Scientist: The target is an outer membrane beta-barrel protein from Alteromonas: MLVATLSIKQFENTPEGVPIRDSEAAAVRSDLFYFFEGEDFFQIALKYQNENAQNNVFDYTGIGMDLAYTYPLAVFSKPLKLTVAYQLDVRDYASEQDGGIGREDDRHVVEMSADYAIHNNVDIKLSTQYGDFASSVDGANYQETIAELGINVHF

The starting binder is a nanobody: QVQLVESGGGLVQPGGSLRLSCAASGFPVRLFDFAWFRQAPGKEREGVSWLYPASSTTTYVDSVKDRFTISRHNANNTVYLQMNMLKPEDTAIYYCAAKPAFPFYPRPGDEYYWGQGTQVTVSS

Folding the sequences together gives this model.
């Protein structure tokens, strides 16, 4: 079964306590969901973003892709969701900082997570994430690993 | 835009039955976890029943177990609460609630969307 969605956002960013800054952004996202014969499903999204700042140094166009696979199962008769996710984001800055040559940033993130509804109204989430960040600017590349444990209580 | 509309409430005698409906729009029910909550006069809102469609898991608070059944009907995008053997203490406003069961939703996936509620009154 296929489900498709479209989302469009437009916003302005003005930091509190500073003179008005003109930073406008527009974002478009389209999602496709594929349900397998079981209850597991796959999500794919394509993303586009354009941000224009009053200082052109921060203008960029971004494209991206999100992929996720969710595998639900029951453990001790309570729902557990296992997710593997991948995000790709590429930003092109129309900056003249590098001698009139634009800057390109690539972001690759892989995440694994488990979300367990341990009790009515209480969820526990464990996740680990690896990011690989690349830039056309020398010395701006890096990798990181994050592990998180969260608890949500719903009223 | 996610919207939930409850219906099927009313006045019923003790021991009677009602079926509540939660019609969802703006998203397929397969992508969301659902719950029914209720709020009795002068009391805090409490969870009643939960449906986790992706794992086919349902749970209930002890006071309604074996009397209430939560279910999903994908074709009409609706979640139901079948309430049997109703007691006066089941009198409350019943709310349908939903949250995303997938990772890349535009708002935090740990917050419920709420319906406006439907009144259930059990009185002789």
């Amino acid at each position: 079964m296929l489900v498709a969605t479209l989302s469009i956002k437009q916003f302005e960013n003005t930091p509190e306590g500073v003179p008005i800054r003109d930073s406008e952004a527009a974002a478009v996202r389209s999602d496709l969901f594929y349900f397998f014969e079981g209850e597991d499903f796959f999500q794919i999204a394509l993303k586009y973003q354009n941000e224009n700042a009053q200082n052109n140094v921060f203008d960029y166009t971004g494209i991206g892709m999100d992929l996720a696979y969710t595998y639900p199962l029951a453990v001790f008769s309570k729902p557990l969701k296992l997710t593997v996710a991948y995000q790709l984001d590429v930003r092109d800055y129309a900056s003249e900082q590098d001698g009139g040559i634009g800057r390109e940033d690539d972001r690759h993130v892989v995440e694994m997570s488990a979300d367990y509804a341990i009790h009515n109204n209480v969820d526990i989430k464990l996740s680990t994430q690896y990011g690989d960040f690349a830039s056309s600017v020398d010395g701006a590349n890096y990798q990181e690993t994050i592990a998180e444990l969260g608890i949500n209580v719903h009223f | 835009q996610v919207q939930l509309v409850e219906s099927g409430g009313g006045l019923v005698q003790p021991g009677g039955s009602l079926r509540l409906s939660c019609a969802a729009s703006g998203f397929p029910v397969r992508l969301f976890d659902f719950a029914w909550f209720r709020q009795a006069p002068g009391k805090e809102r409490e969870g009643v029943s939960w449906l986790y469609p992706a794992s086919s898991t349902t749970t209930y608070v002890d006071s309604v177990k074996d009397r209430f059944t939560i279910s999903r009907h994908n074709a009409n995008n609706t979640v139901y609460l079948q309430m049997n053997m109703l007691k006066p203490e089941d009198t409350a406003i019943y709310y349908c609630a939903a949250k995303p069961a997938f990772p890349f939703y535009p708002r935090p996936g740990d917050e419920y969307y709420w319906g406006q509620g439907t009144q259930v009154t059990v009185s002789s």

How does it sit?

Colleague: The structures and outcomes are all computed predictions, with nothing measured. Numbering runs sequentially along each chain, not by an antibody scheme. CDR1 lies against target Phe33, Phe35 and Phe41, CDR2 meets target Pro72, Pro79 and Asn120, and CDR3 stretches across the barrel's strands. Each step mutates the template, meaning the best design so far.

Scientist: What does L31Y/Y52W do to the binder?

Colleague: Leu31 touches those three target phenylalanines, and Tyr52 touches target Pro79 and Ala117. Predicted affinity falls. No reliable pose emerges, so crowding by the larger rings is only a guess.

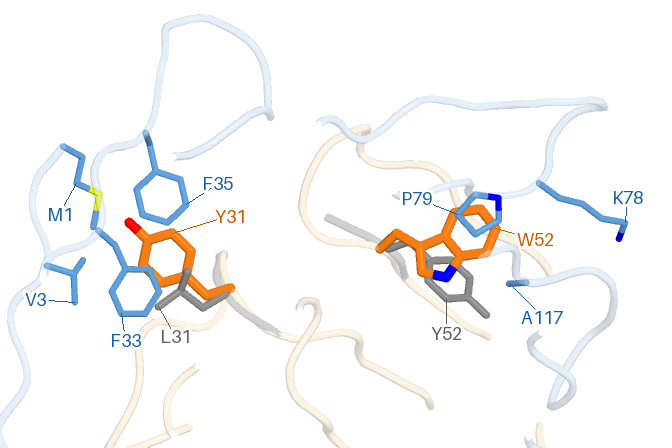
L31Y/Y52W overlaid on the template's pose near target Phe33, Phe35 and Pro79, with old side chains gray, new ones orange and target residues blue. In every panel, a dashed line is a polar contact in that particular model; a bond that most other predictions lack is treated as absent in the text.

Scientist: And L31R/T59A?

Colleague: Leu31 sits on the aromatic patch, while Thr59 hydrogen-bonds to target Asn120. The modelled interaction gets much weaker, with no dependable pose. Placing a charge against phenylalanines and removing a bonding hydroxyl could both hurt.

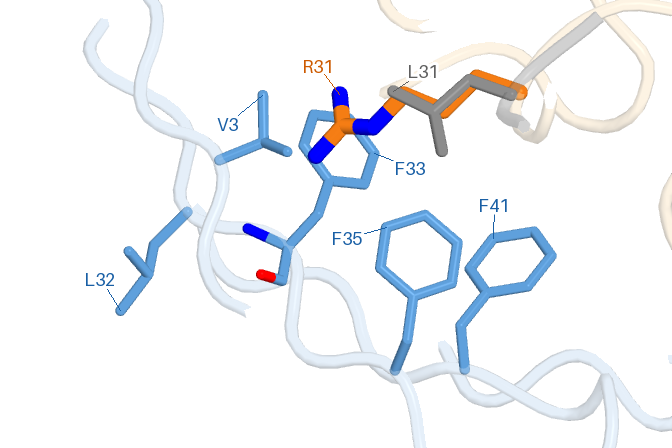
L31R overlaid on the template's pose near target Phe33, Phe35 and Phe41.

Scientist: What about F104G?

Colleague: Phe104 rests against target Gln43, Asp66, Ala68, Ala85 and Gln87, and its backbone hydrogen-bonds to target Arg29. The predicted effect is negative. The new placement is uncertain, but glycine presumably leaves the space above those small alanines empty.

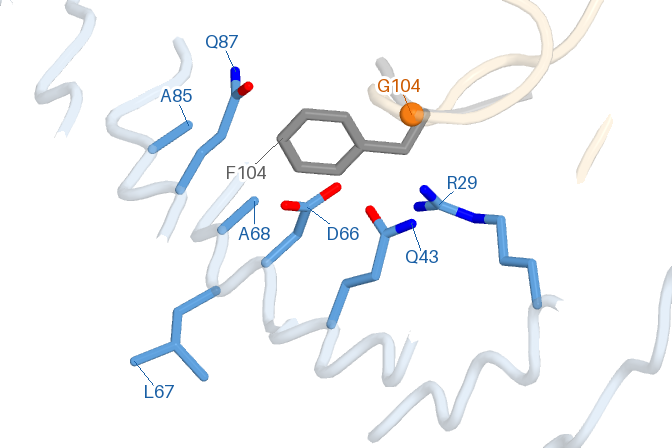
F104G beside target Gln43, Ala68, Ala85 and Gln87.

Scientist: How does L31F/D33S fare?

Colleague: Alongside Leu31's aromatic contacts, Asp33 forms a salt bridge with target Lys81. The pair scores below the template and has no trustworthy pose. Either the bulkier ring or the missing charge might be responsible.

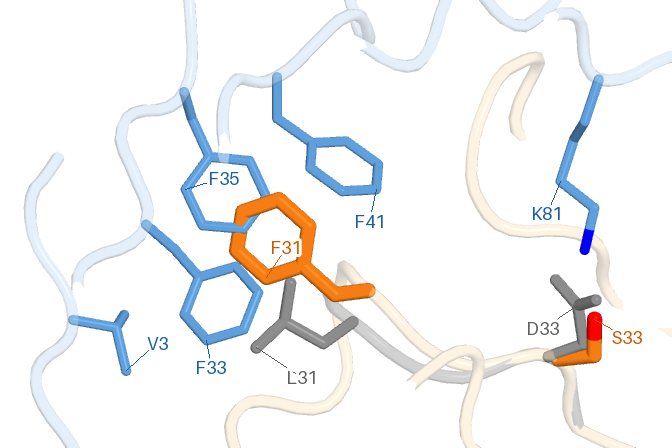
L31F/D33S overlaid on the template's pose near target Phe33, Phe41 and Lys81.

Scientist: And R30N/K99M?

Colleague: Arg30 touches target Phe35. Lys99 touches target His154 and pairs with Asp123, but lies near the target's positive Lys81. Predicted affinity is about level, so the template stays. Asn30 and Met99 keep the packing, and losing an attraction may offset losing a repulsion.

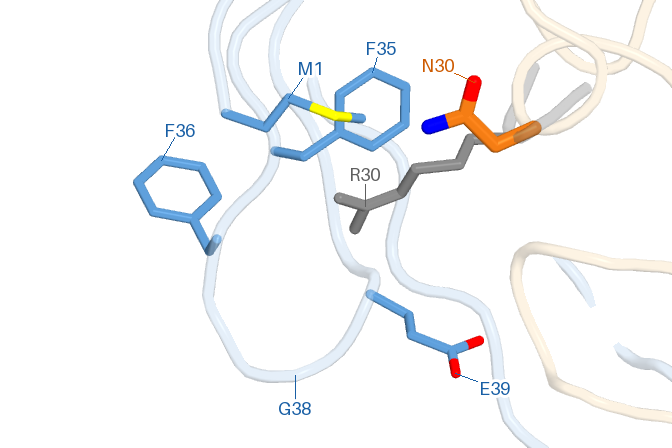
R30N beside target Phe35, Gly38 and Glu39.

Scientist: What happens with F102L?

Colleague: Phe102 lies against target Phe33 and Phe41. The modelled interaction gets weaker. The pose is unresolved, though leucine probably covers these rings less well than a broad aromatic face does.

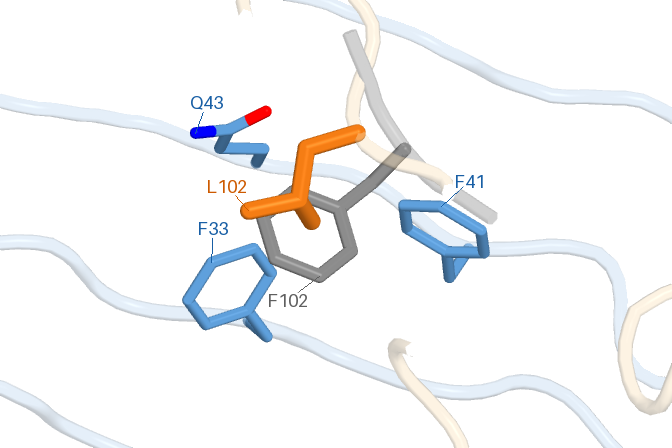
F102L beside target Phe33, Phe41 and Gln43.

Scientist: What about L31Y/Y52D?

Colleague: Leu31 meets the target phenylalanines, and Tyr52 covers target Pro79 and Ala117. Predicted affinity falls sharply, without a credible pose. The loss exceeds that for L31Y/Y52W, suggesting that aspartate suits this nonpolar spot less than tryptophan does.

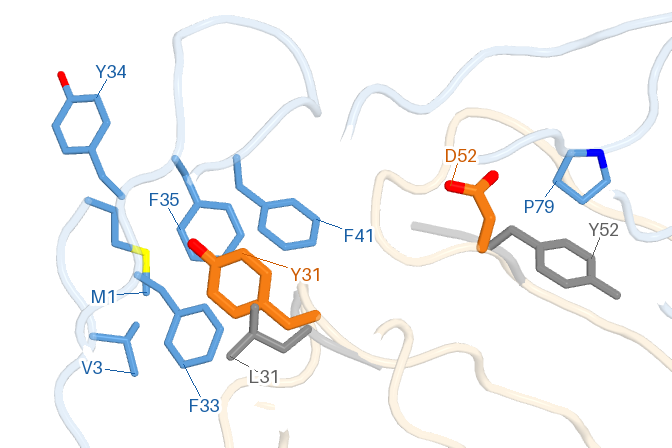
L31Y/Y52D overlaid on the template's pose near target Phe33, Phe35 and Pro79.

Scientist: And F104N/Y112P?

Colleague: Phe104 covers the site around target Ala68 and Ala85, and Tyr112 touches target His154. This scores below the template. Asn104 keeps the backbone bond to target Arg29 and hydrogen-bonds to Gln87, while Pro112 and other binder residues settle against target Phe155. These gains apparently cannot replace the lost aromatic packing.

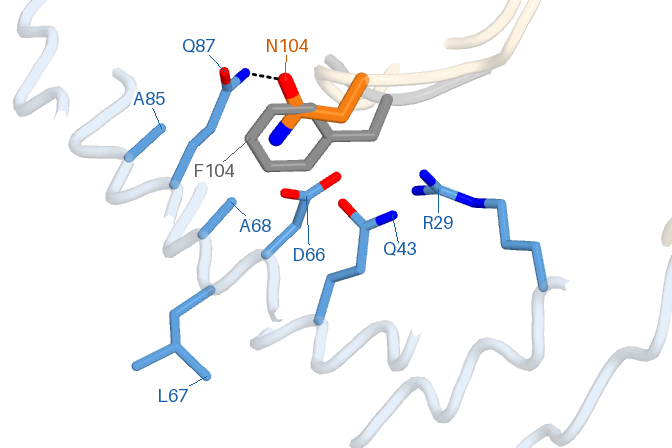
F104N beside target Arg29, Ala68 and Gln87.

Scientist: What does Y52I/Y112W do?

Colleague: Tyr52 contacts target Pro79 and Ala117, and Tyr112 contacts target His154. The predicted effect is strongly negative. No placement is convincing; branched isoleucine or bulky tryptophan may fit poorly, but their effects cannot be separated.

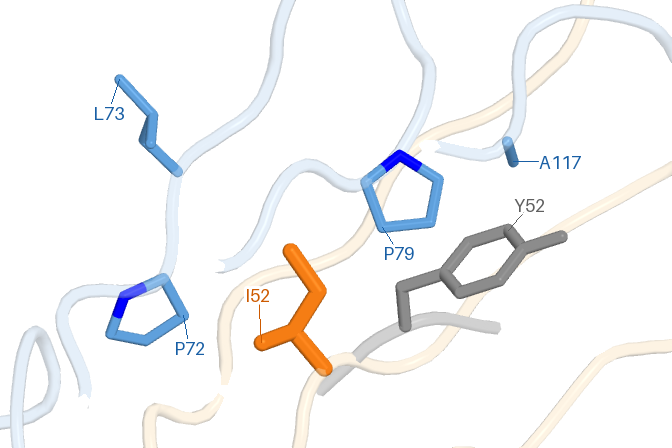
Y52I beside target Pro79 and Ala117.

Scientist: And T58P/F104R?

Colleague: Thr58 has no lasting target contact, whereas Phe104 covers the target's alanine site. The modelled interaction gets weaker, and the pose is uncertain. Arginine may fit poorly despite nearby target Asp66, or proline may distort CDR2.

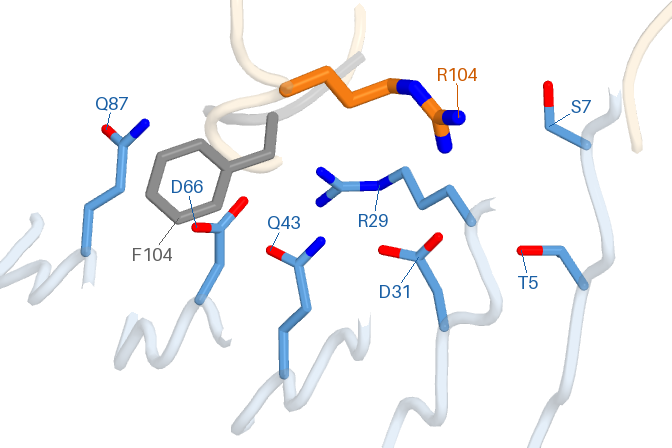
F104R beside target Arg29, Asp31 and Asp66.

Scientist: How about P100R?

Colleague: Pro100 only grazes target Lys81. Predicted affinity hardly moves, and the template stays. Arg100 finds no stable partner, which may explain the tolerance. Binder Lys99 gains a hydrogen bond to target His154 and no longer sits close to Lys81.

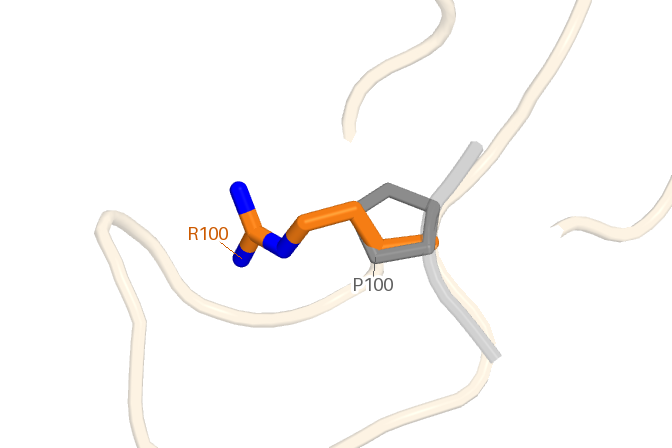
P100R, with no target residue near enough to draw.

Scientist: What about F104S?

Colleague: Phe104 spans the strands between target Gln43 and Gln87. The predicted effect is negative. Ser104 holds no steady contact, and binder Pro103 loses target Ala68, although binder Tyr105 reaches Gln87. Serine seems unable to stand in for the ring's surface.

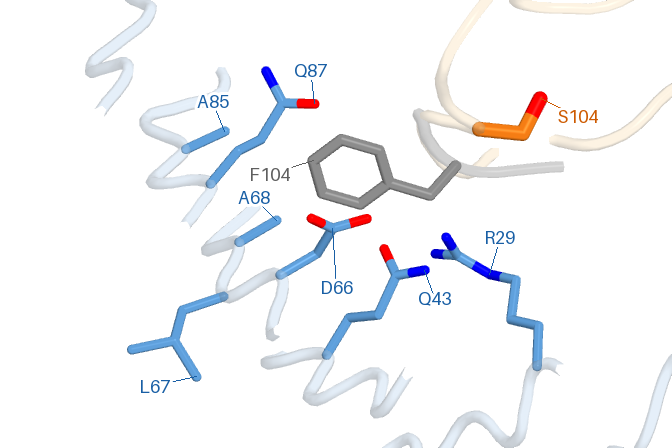
F104S beside target Gln43, Ala68 and Gln87.

Scientist: And A54D/P103S?

Colleague: Ala54 touches target Pro72, and Pro103 touches target Ala68 and Thr83. The variant scores far below the template and cannot be placed reliably. Both mutations put polar groups at nonpolar contacts, where shedding water is probably costly.

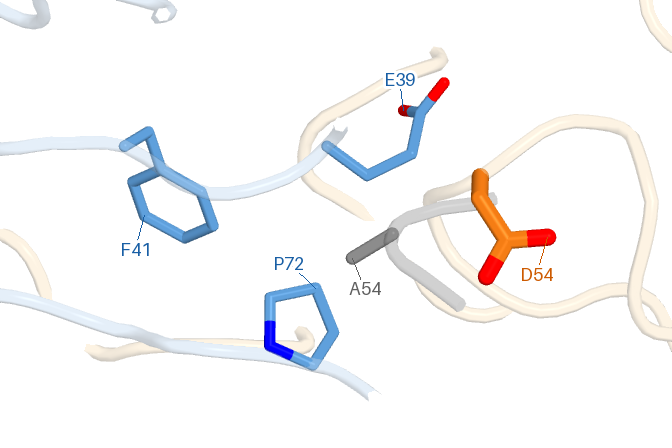
A54D overlaid on the template's pose near target Glu39, Phe41 and Pro72.

Scientist: What does Y105P do?

Colleague: Tyr105 has no persistent target contact. Predicted affinity rises, and this becomes the template. Pro105 makes no steady contact either. Binder Lys99 is no longer near target Lys81, but that also happens with P100R, without benefit. The contacts don't explain the gain; proline might stiffen the loop beside binder Phe104.

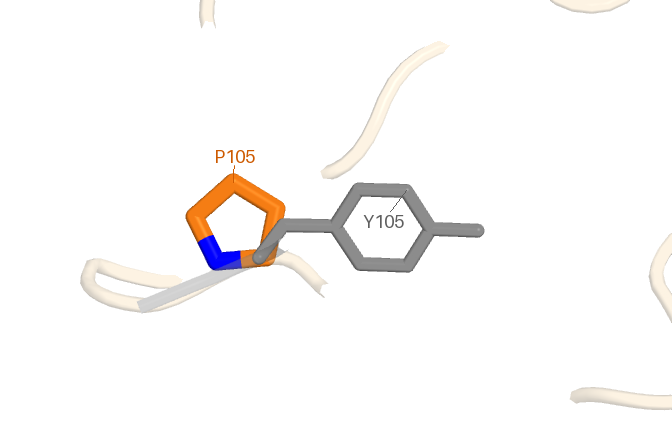
Y105P, with no target residue near enough to draw.

Scientist: How does S55G/T57L fare?

Colleague: In this template, Ser55 touches target Leu73 and Pro79, and Thr57 touches target Lys78 and Pro79. The modelled interaction gets stronger, and both mutations carry forward. The pose shifts: Gly55 has no steady contact, while Leu57 lies against target Glu39, Pro72 and Leu73, with a backbone hydrogen bond to Glu39. Binder Arg30 loses its salt bridge to that glutamate. Leucine plausibly suits this largely nonpolar patch, and glycine may help the loop turn, but neither is tested alone.

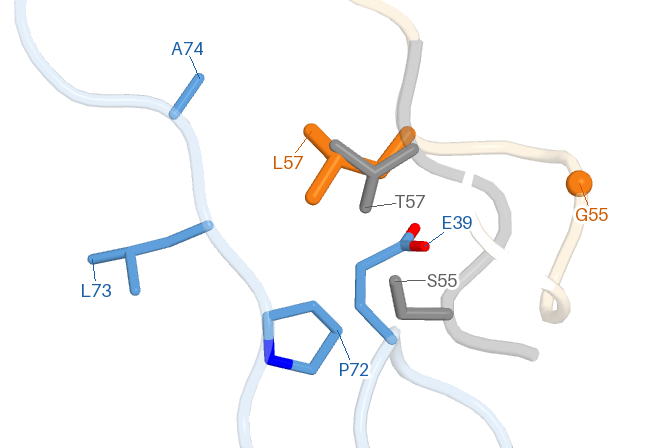
S55G/T57L near target Glu39, Pro72 and Leu73, with the old binder overlaid on the new pose.

Scientist: And F102Y/E111Q?

Colleague: Phe102 now contacts target Phe33, Phe35, Phe41 and Gln43, while Glu111 just brushes target Asn152. Predicted affinity falls steeply. Tyr102 keeps only Phe33 and Phe41, Gln111 has no stable partner, and binder Leu57 loses target Pro72. Reduced packing or the removed charge could contribute.

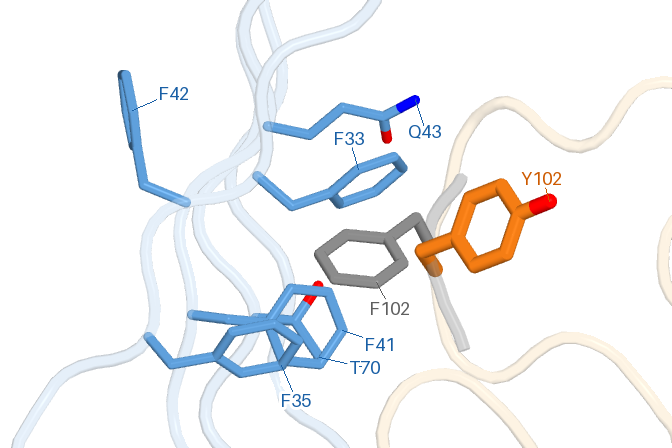
F102Y beside target Phe33, Phe35, Phe41 and Gln43.

Scientist: What about L31Y/F104D?

Colleague: Leu31 touches target Val3, Phe33 and Phe35. Phe104 covers the alanine site, its backbone now bonded to target Gln43. The predicted effect is strongly negative, with no dependable pose. Aspartate removes the ring and may repel target Asp66, while Tyr31 may add crowding.

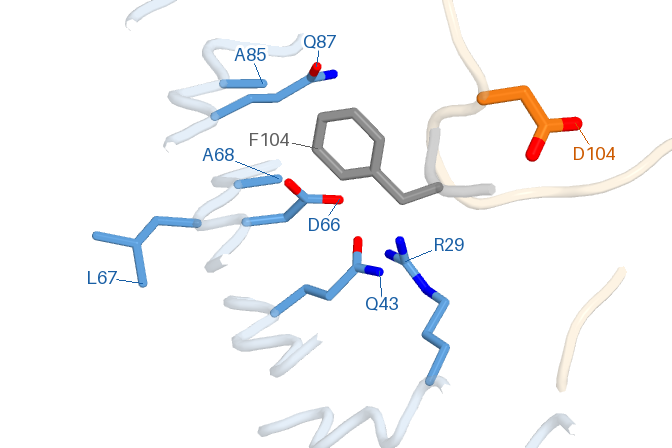
F104D beside target Gln43, Asp66 and Ala68.

Scientist: And A101V/F102Y?

Colleague: Ala101 touches target Phe41 and makes a backbone hydrogen bond to target Lys81. Phe102 meets the three target phenylalanines and Gln43. This scores above the template and replaces it. In a shifted pose, Val101 rests against Phe41 and Lys81, and Tyr102 against Phe33 and Phe41. Binder Phe27 and Pro28 gain target Phe33 and Phe35 respectively, while binder Asp33 loses its salt bridge. Valine's extra nonpolar bulk may help reseat the loops. Since F102Y also appears in a large loss, its effect may depend on the accompanying mutation.

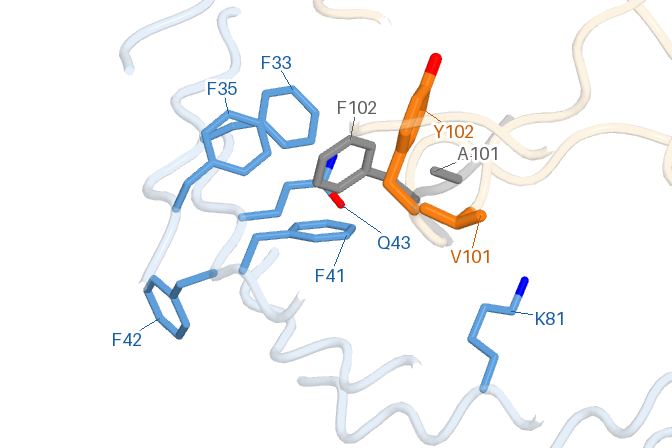
A101V/F102Y beside target Phe33, Phe41 and Lys81.

Scientist: Which design is best overall?

Colleague: The one carrying S55G/T57L/A101V/F102Y/Y105P, which scores far above the start and has a confidently predicted interface: QVQLVESGGGLVQPGGSLRLSCAASGFPVRLFDFAWFRQAPGKEREGVSWLYPAGSLTTYVDSVKDRFTISRHNANNTVYLQMNMLKPEDTAIYYCAAKPVYPFPPRPGDEYYWGQGTQVTVSS

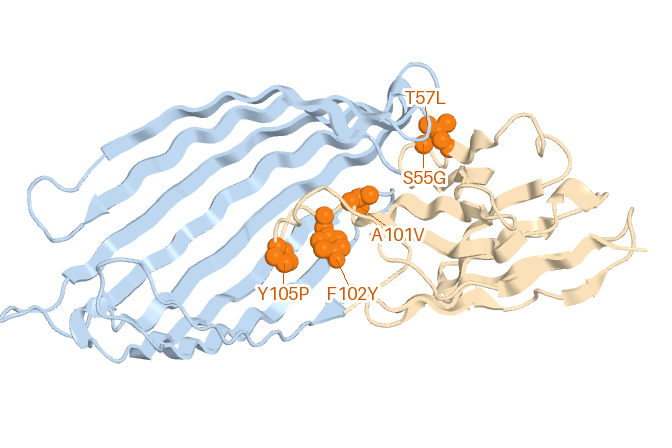
The final complex, with the target pale blue, the binder pale orange and side chains that differ from the start as orange spheres.

Scientist: So what does this target want from a binder?

Colleague: The predictions favor nonpolar coverage of its strands. The clearest cases are phenylalanine at binder position 104, over target Ala68 and Ala85, and an aromatic ring at 102, against target Phe33 and Phe41. Proline helps at 105 and, in the final pose, touches target Arg29.

With evidence only from paired mutations, they also favor binder Leu31 and Val101 on the aromatic patch, Pro103 over target Ala68, and Tyr52, Ala54 and Leu57 around target Pro79, with glycine at 55. Positions 30, 99 and 100 tolerate the substitutions tried.

They disfavor small or polar replacements at 104 and, less certainly, larger rings at 31 or charges at 31, 52 and 54. Well-fitted packing appears to matter more than keeping any one salt bridge.